User: The target is a GYD domain-containing protein from Rubellimicrobium mesophilum: MWEDQVMPTFIAQGCWTKDAVQGMTSNPEDRFGPVAELFESLGGRLLHWFMTTGEHDWLIIAEAPSHDVMMAAAAASLAGGGTSDIKTCAAFTAPEAKAIFENAGRVATAFKSPGLR

The starting design is this 66-residue minibinder: SEEEDEAELEAIQEELIRLVRQLIEMNANGDDDPEARRRLLRKIMKAMRKLQRAQARLRAERRAQS

Which site are we looking at?

Model: A largely helical patch of the target, comprising Ser41, Leu42 and an alanine-rich stretch from Asp68 to Ala79, beside loop residues Thr17, Gly81 and Thr83 to Ile86. All structures and binding outcomes here are computed, not measured.

User: Which binds more strongly, the starting design or a variant with M48E and R59E?

Model: The starting design is predicted to be stronger, so it stays. Both substitutions put a negative charge on the binder's second helix, but neither design docks with confidence, so contacts cannot explain the difference.

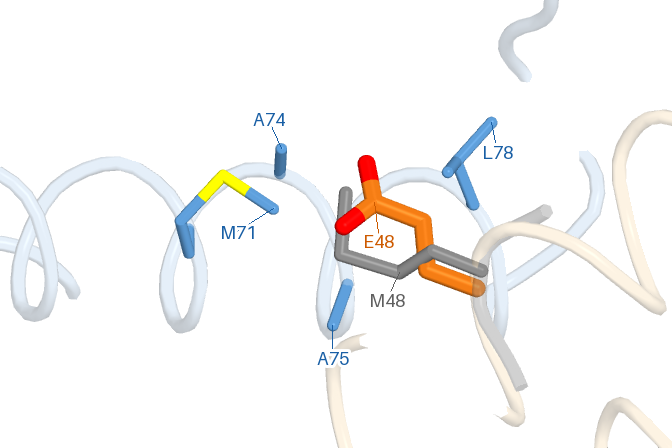
M48E is shown with target Met71, Ala74, Ala75 and Leu78, the old side chain in gray, the new in orange and the target's residues in blue. Here and below, any dashes link polar atoms that lie close in one sampled model; a bond that most other predictions lack is treated as absent in the text.

User: Does A54L bind less or more tightly than the start?

Model: More tightly, by prediction, and it becomes the best design so far. The binder now takes up a defined position, yet Leu54, on its second helix, makes no lasting contact with the target. The benefit may be indirect, perhaps through steadier helices.

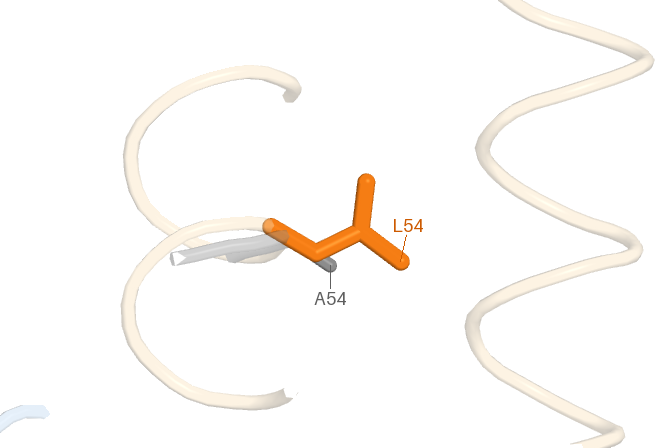
A54L is shown with no target residue near enough to draw.

User: After V20M and Q52K, does binding go down?

Model: Yes, predicted binding falls sharply, and the pair is dropped. In the best design so far, first-helix Val20 rests on target Ala75, while second-helix Gln52 lies against target Leu78 and hydrogen-bonds to the backbone of Asp85 and Ile86. The variant has no reliable placement. Methionine may be too long, and lysine cannot both donate and accept hydrogen bonds as glutamine does; either could be responsible.

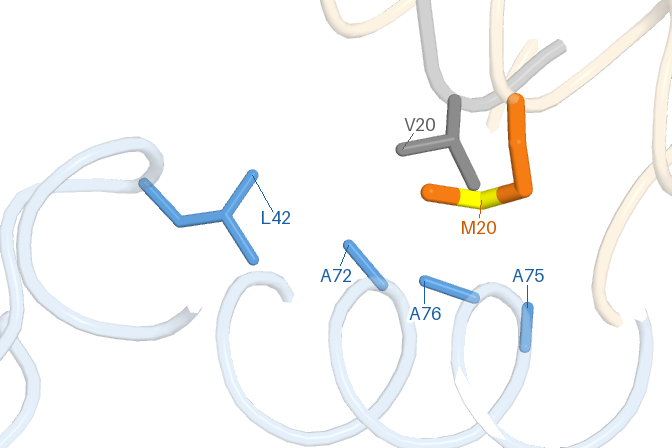
V20M is shown with target Leu42, Ala72, Ala75 and Ala76.

User: Up, down or flat for Q13T with Q55W?

Model: Far down in the prediction, so neither is kept. Gln13, on the binder's first helix, sits against target Ala79. Gln55, on the second, hydrogen-bonds to the target's Thr83 backbone and leans on Ser84. With shorter threonine and bulky tryptophan, the docking becomes uncertain, and their effects cannot be separated.

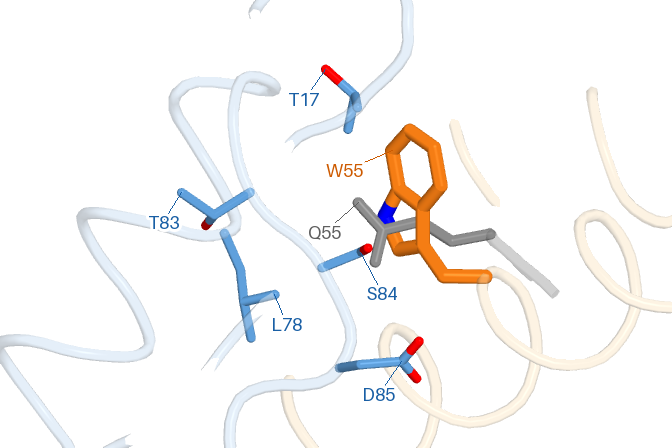
Q55W is shown with target Thr17, Leu78, Thr83, Ser84 and Asp85.

User: Where does L16F land relative to the best design so far?

Model: Far below it in predicted binding, and it is set aside. First-helix Leu16 nestles against target Ala79, and phenylalanine alone leaves the binder without a convincing pose. Both are hydrophobic, which suggests that the rigid ring is the wrong size or shape here.

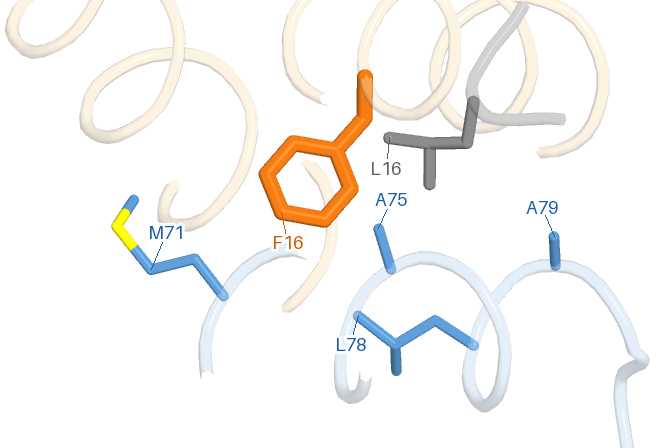
L16F is shown with target Met71, Ala75, Leu78 and Ala79.

User: Is binding preserved, improved or reduced following L23N and Q55N?

Model: It is predicted to be greatly reduced, so both are discarded. First-helix Leu23 only grazes target Ala72, while binder Gln55 reaches the target's Thr83 backbone. The variant finds no dependable pose. Asparagine may be too short at 55 or too polar at 23, and it favors helices less than either original residue.

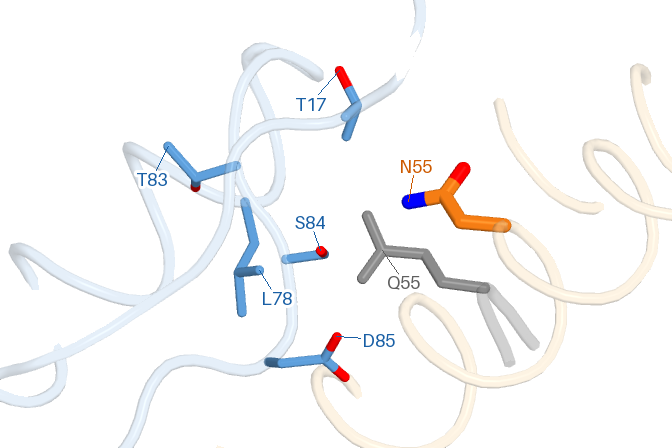
Q55N is shown with target Thr17, Leu78, Thr83, Ser84 and Asp85.

User: Which is stronger, R57A or the best design so far?

Model: They look equivalent in the prediction, so Arg57 stays. Neither arginine nor alanine at this second-helix position holds on to the target, which fits the lack of effect.

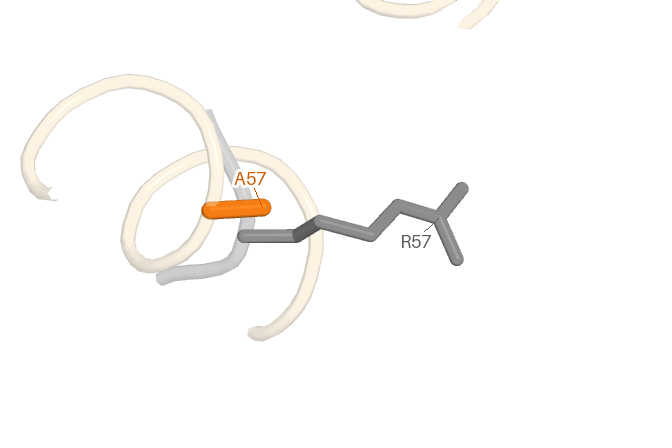
R57A is shown with no target residue within drawing range.

User: Do R59K and R62E make binding looser or tighter?

Model: Tighter, as modelled, and both are carried forward. On the binder's second helix, Lys59 keeps the salt bridge that Arg59 makes with target Asp85. Arg62 has no regular partner, whereas Glu62 brushes target Lys18. Swapping repulsion for attraction near that lysine may help, though the contact is faint and the substitutions come together.

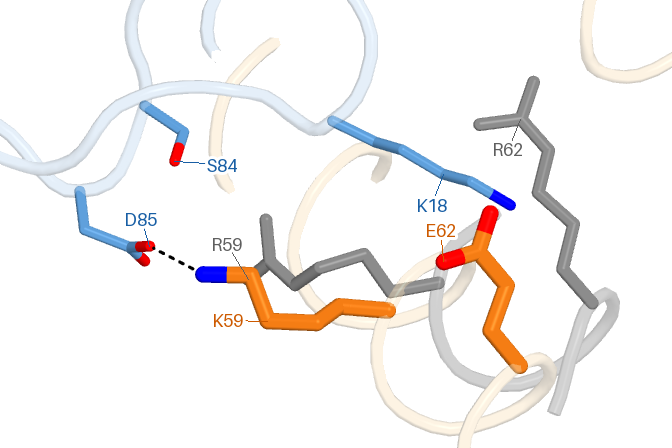
R59K and R62E are shown with target Lys18, Ser84 and Asp85.

User: Does binding drop after L51V and K59R?

Model: No, it is predicted to rise, making this the best design so far. Second-helix Val51 sits on target Leu78 as leucine does, and the restored Arg59 keeps the salt bridge to target Asp85. Elsewhere, binder Gln13 gains a hydrogen bond to the target's Leu78 backbone, and binder Leu16 now meets target Ala75. Smaller valine may let the helices settle closer, but arginine could also contribute.

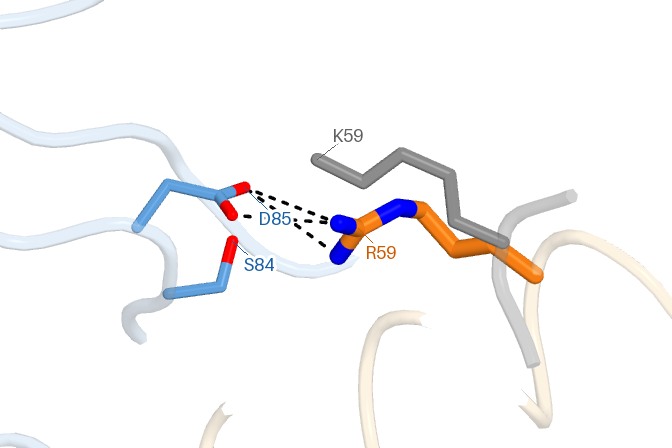
K59R is shown with target Ser84 and Asp85.

User: Up, down or flat with I24V and I44R?

Model: Steeply down, by prediction, and neither is retained. First-helix Ile24 presses on target Leu42, and second-helix Ile44 just reaches target Ala75. The variant cannot be placed confidently. Arginine may bring a charge into nonpolar surroundings, while valine may weaken the packing on Leu42.

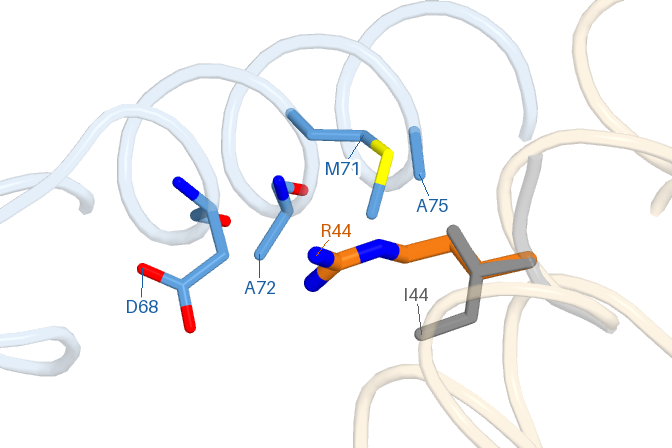
I44R is shown with target Asp68, Met71, Ala72 and Ala75, with the variant superimposed on the earlier design's pose.

User: Where does I17W land?

Model: On par with the best design so far in predicted binding, so it is not adopted. First-helix Ile17 contacts target Ala79, and tryptophan covers Ala76 as well. There seems to be room for a large ring, but the extra coverage brings no clear gain.

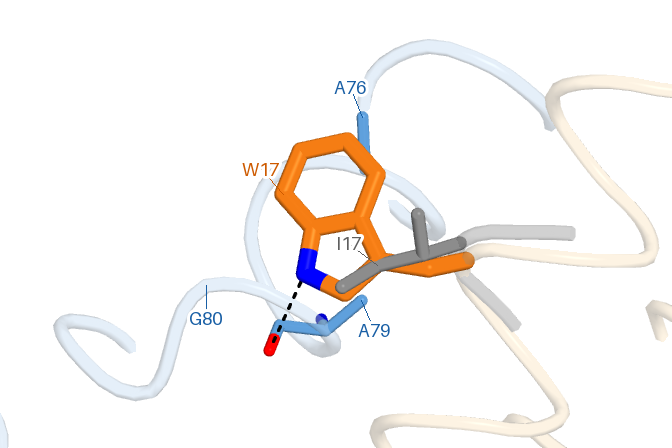
I17W is shown with target Ala76, Ala79 and Gly80.

User: Do Q13Y and Q52M preserve, improve or reduce binding?

Model: They reduce predicted binding severely and are left behind. Both binder glutamines hydrogen-bond to target backbone, Gln13 at Leu78 and Gln52 at Asp85 and Ile86. Without them, no clear pose emerges. Methionine has no amide and tyrosine holds its hydroxyl much farther out, so lost hydrogen bonding is a plausible cause.

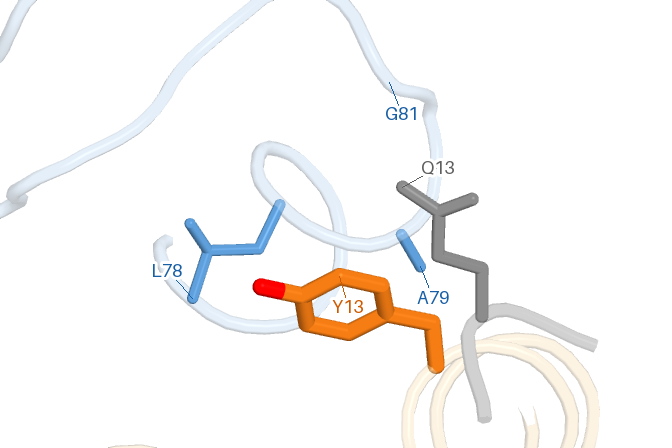
Q13Y is shown with target Leu78, Ala79 and Gly81.

User: How do I17G and N27I together rank against the best design so far?

Model: The variant is predicted to be stronger, and both substitutions are kept. On the binder's first helix, Gly17 retains only a trace of isoleucine's contact with target Ala79. Ile27, however, sits firmly against target Leu42, which asparagine merely skims. That hydrophobic pairing is the likelier source of the gain, though it is not tested alone.

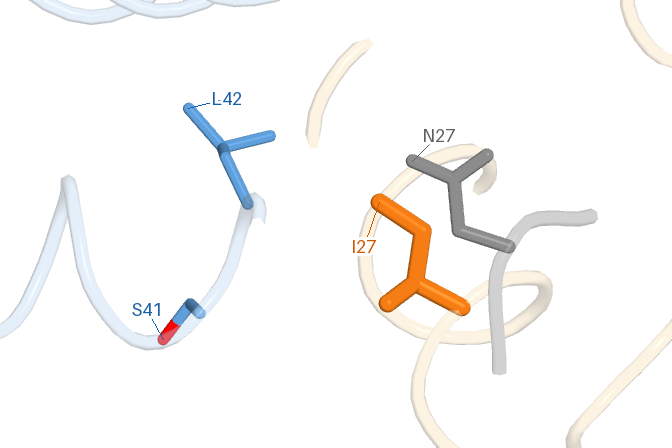
N27I is shown with target Ser41 and Leu42.

User: Does a variant with L23V and A56R bind less or more tightly?

Model: More tightly in the prediction, so it becomes the best design so far. First-helix Val23 grazes target Leu42 and Ala72 just as leucine does. Second-helix Arg56 lightly touches target Asp85, where alanine has no consistent contact. Positive charge near that aspartate may help, but such faint contacts do not settle the cause.

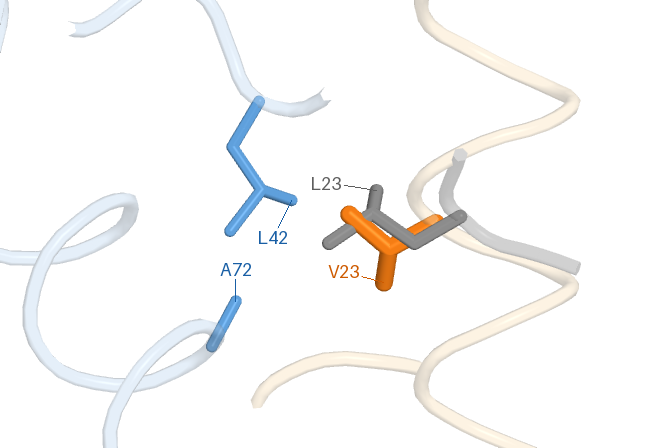
L23V is shown with target Leu42 and Ala72.

User: After Q13R and L16V, does binding go down?

Model: Yes, by a large predicted margin, and the pair is rejected. Binder Arg13 lies against target Ala79 and Gly81 but lacks glutamine's hydrogen bond to the Leu78 backbone. Binder Val16 still meets target Ala75 and Ala79, while binder Leu41 loses its hold on target Met71. The missing bond or the smaller side chain at 16 may unsettle the fit.

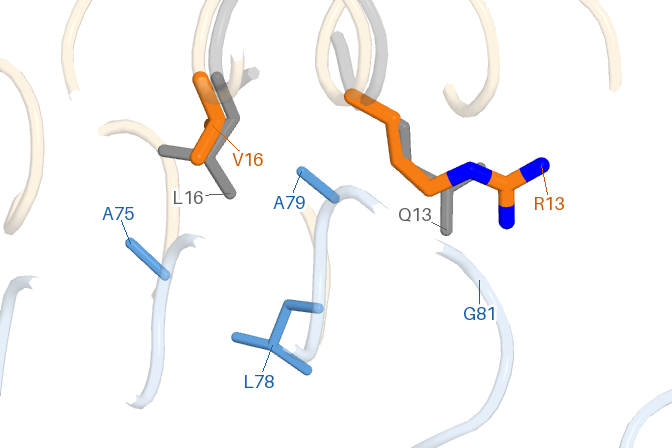
Q13R and L16V are shown with target Ala75, Leu78, Ala79 and Gly81.

User: Up, down or flat for Q55I?

Model: Far down, as computed, so Gln55 stays. Isoleucine still leans on target Ser84 but cannot hydrogen-bond to the Thr83 backbone. Binder Gln52 also loses its bond to the target's Ile86 backbone, and a new one from binder Arg59 to target Ser84 does not compensate. This lone substitution suggests that Gln55 helps align the second helix with the target's loop.

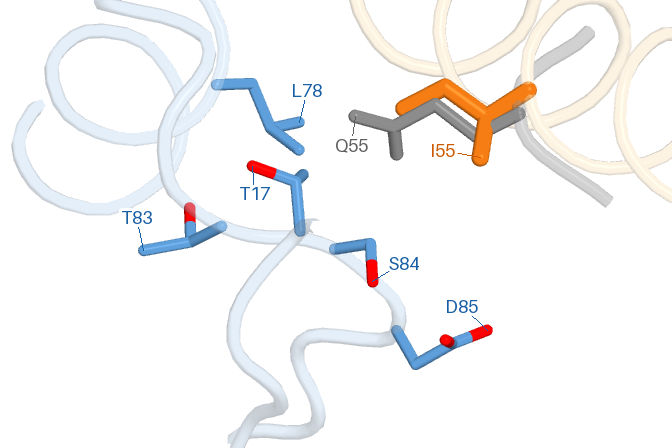
Q55I is shown with target Thr17, Leu78, Thr83, Ser84 and Asp85.

User: Where does L16F land when combined with L41Q?

Model: Far below the best design so far in predicted binding, and neither is taken up. Binder Leu16 rests on target Ala75 and Ala79, and second-helix Leu41 on target Asp68 and Met71. The variant has no trustworthy pose. L16F alone has that effect in an earlier design, so this says little about glutamine at 41.

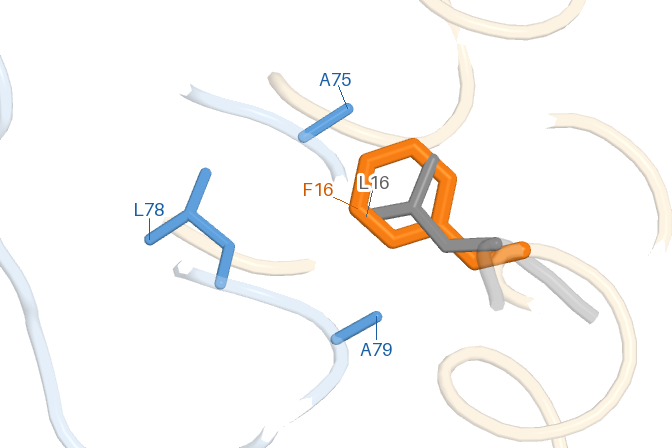
L16F is shown with target Ala75, Leu78 and Ala79.

User: Is binding preserved, improved or reduced by Q52A and Q55F?

Model: It is predicted to be heavily reduced, so both glutamines remain. Binder Ala52 gives up the packing on target Leu78 and the backbone bonds to Asp85 and Ile86. Binder Phe55 lies against target Thr17 and Ser84 but forfeits the bond to Thr83. Ring packing apparently cannot make up for those losses.

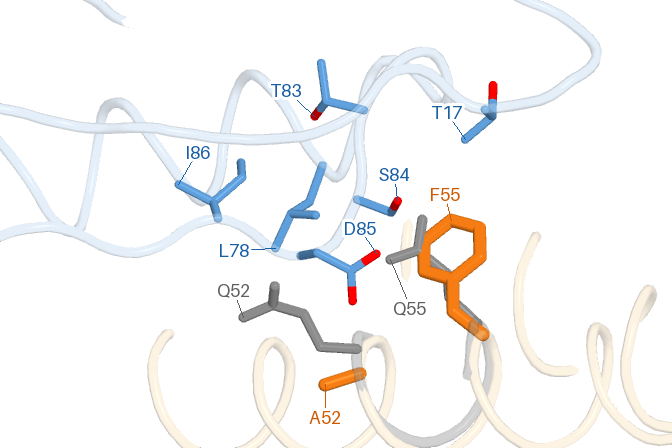
Q55F and Q52A are shown with target Thr17, Leu78, Thr83, Ser84, Asp85 and Ile86.

User: Which design is best overall?

Model: The one carrying I17G, L23V, N27I, L51V, A54L, A56R and R62E. It is predicted to bind far better than the start, with a confidently modelled interface.

Its sequence is: SEEEDEAELEAIQEELGRLVRQVIEMIANGDDDPEARRRLLRKIMKAMRKVQRLQRRLRAEERAQS

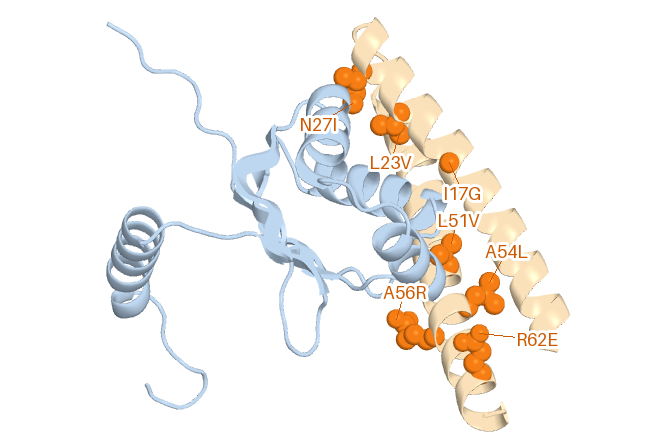
The whole final complex is shown with the target in pale blue, the binder in pale orange and side chains that differ from the start as orange spheres.

User: What does this target want from a binder?

Model: The predictions favor nonaromatic hydrophobic side chains against the target's helices. On the binder's first helix, Leu16 and Val20 cover target Ala75, Ala76 and Ala79, while Ile24 and Ile27 meet target Leu42. On the second, Leu41, Met45 and Met48 gather around target Met71, and Met48 and Val51 contact target Leu78.

They also favor glutamines that reach target backbone: binder Gln13 to Leu78, Gln52 to Asp85 and Ile86, and Gln55 to Thr83. Arginine or lysine at binder position 59 pairs with target Asp85. Binder positions 17 and 57 look tolerant, and Leu54 seems to help indirectly.

The predictions argue against phenylalanine at binder position 16 and against replacing those glutamines, although only Gln55 is changed on its own. New charges facing the hydrophobic patch, as at binder positions 44 and 48, also look unfavorable, on the weaker evidence of paired substitutions.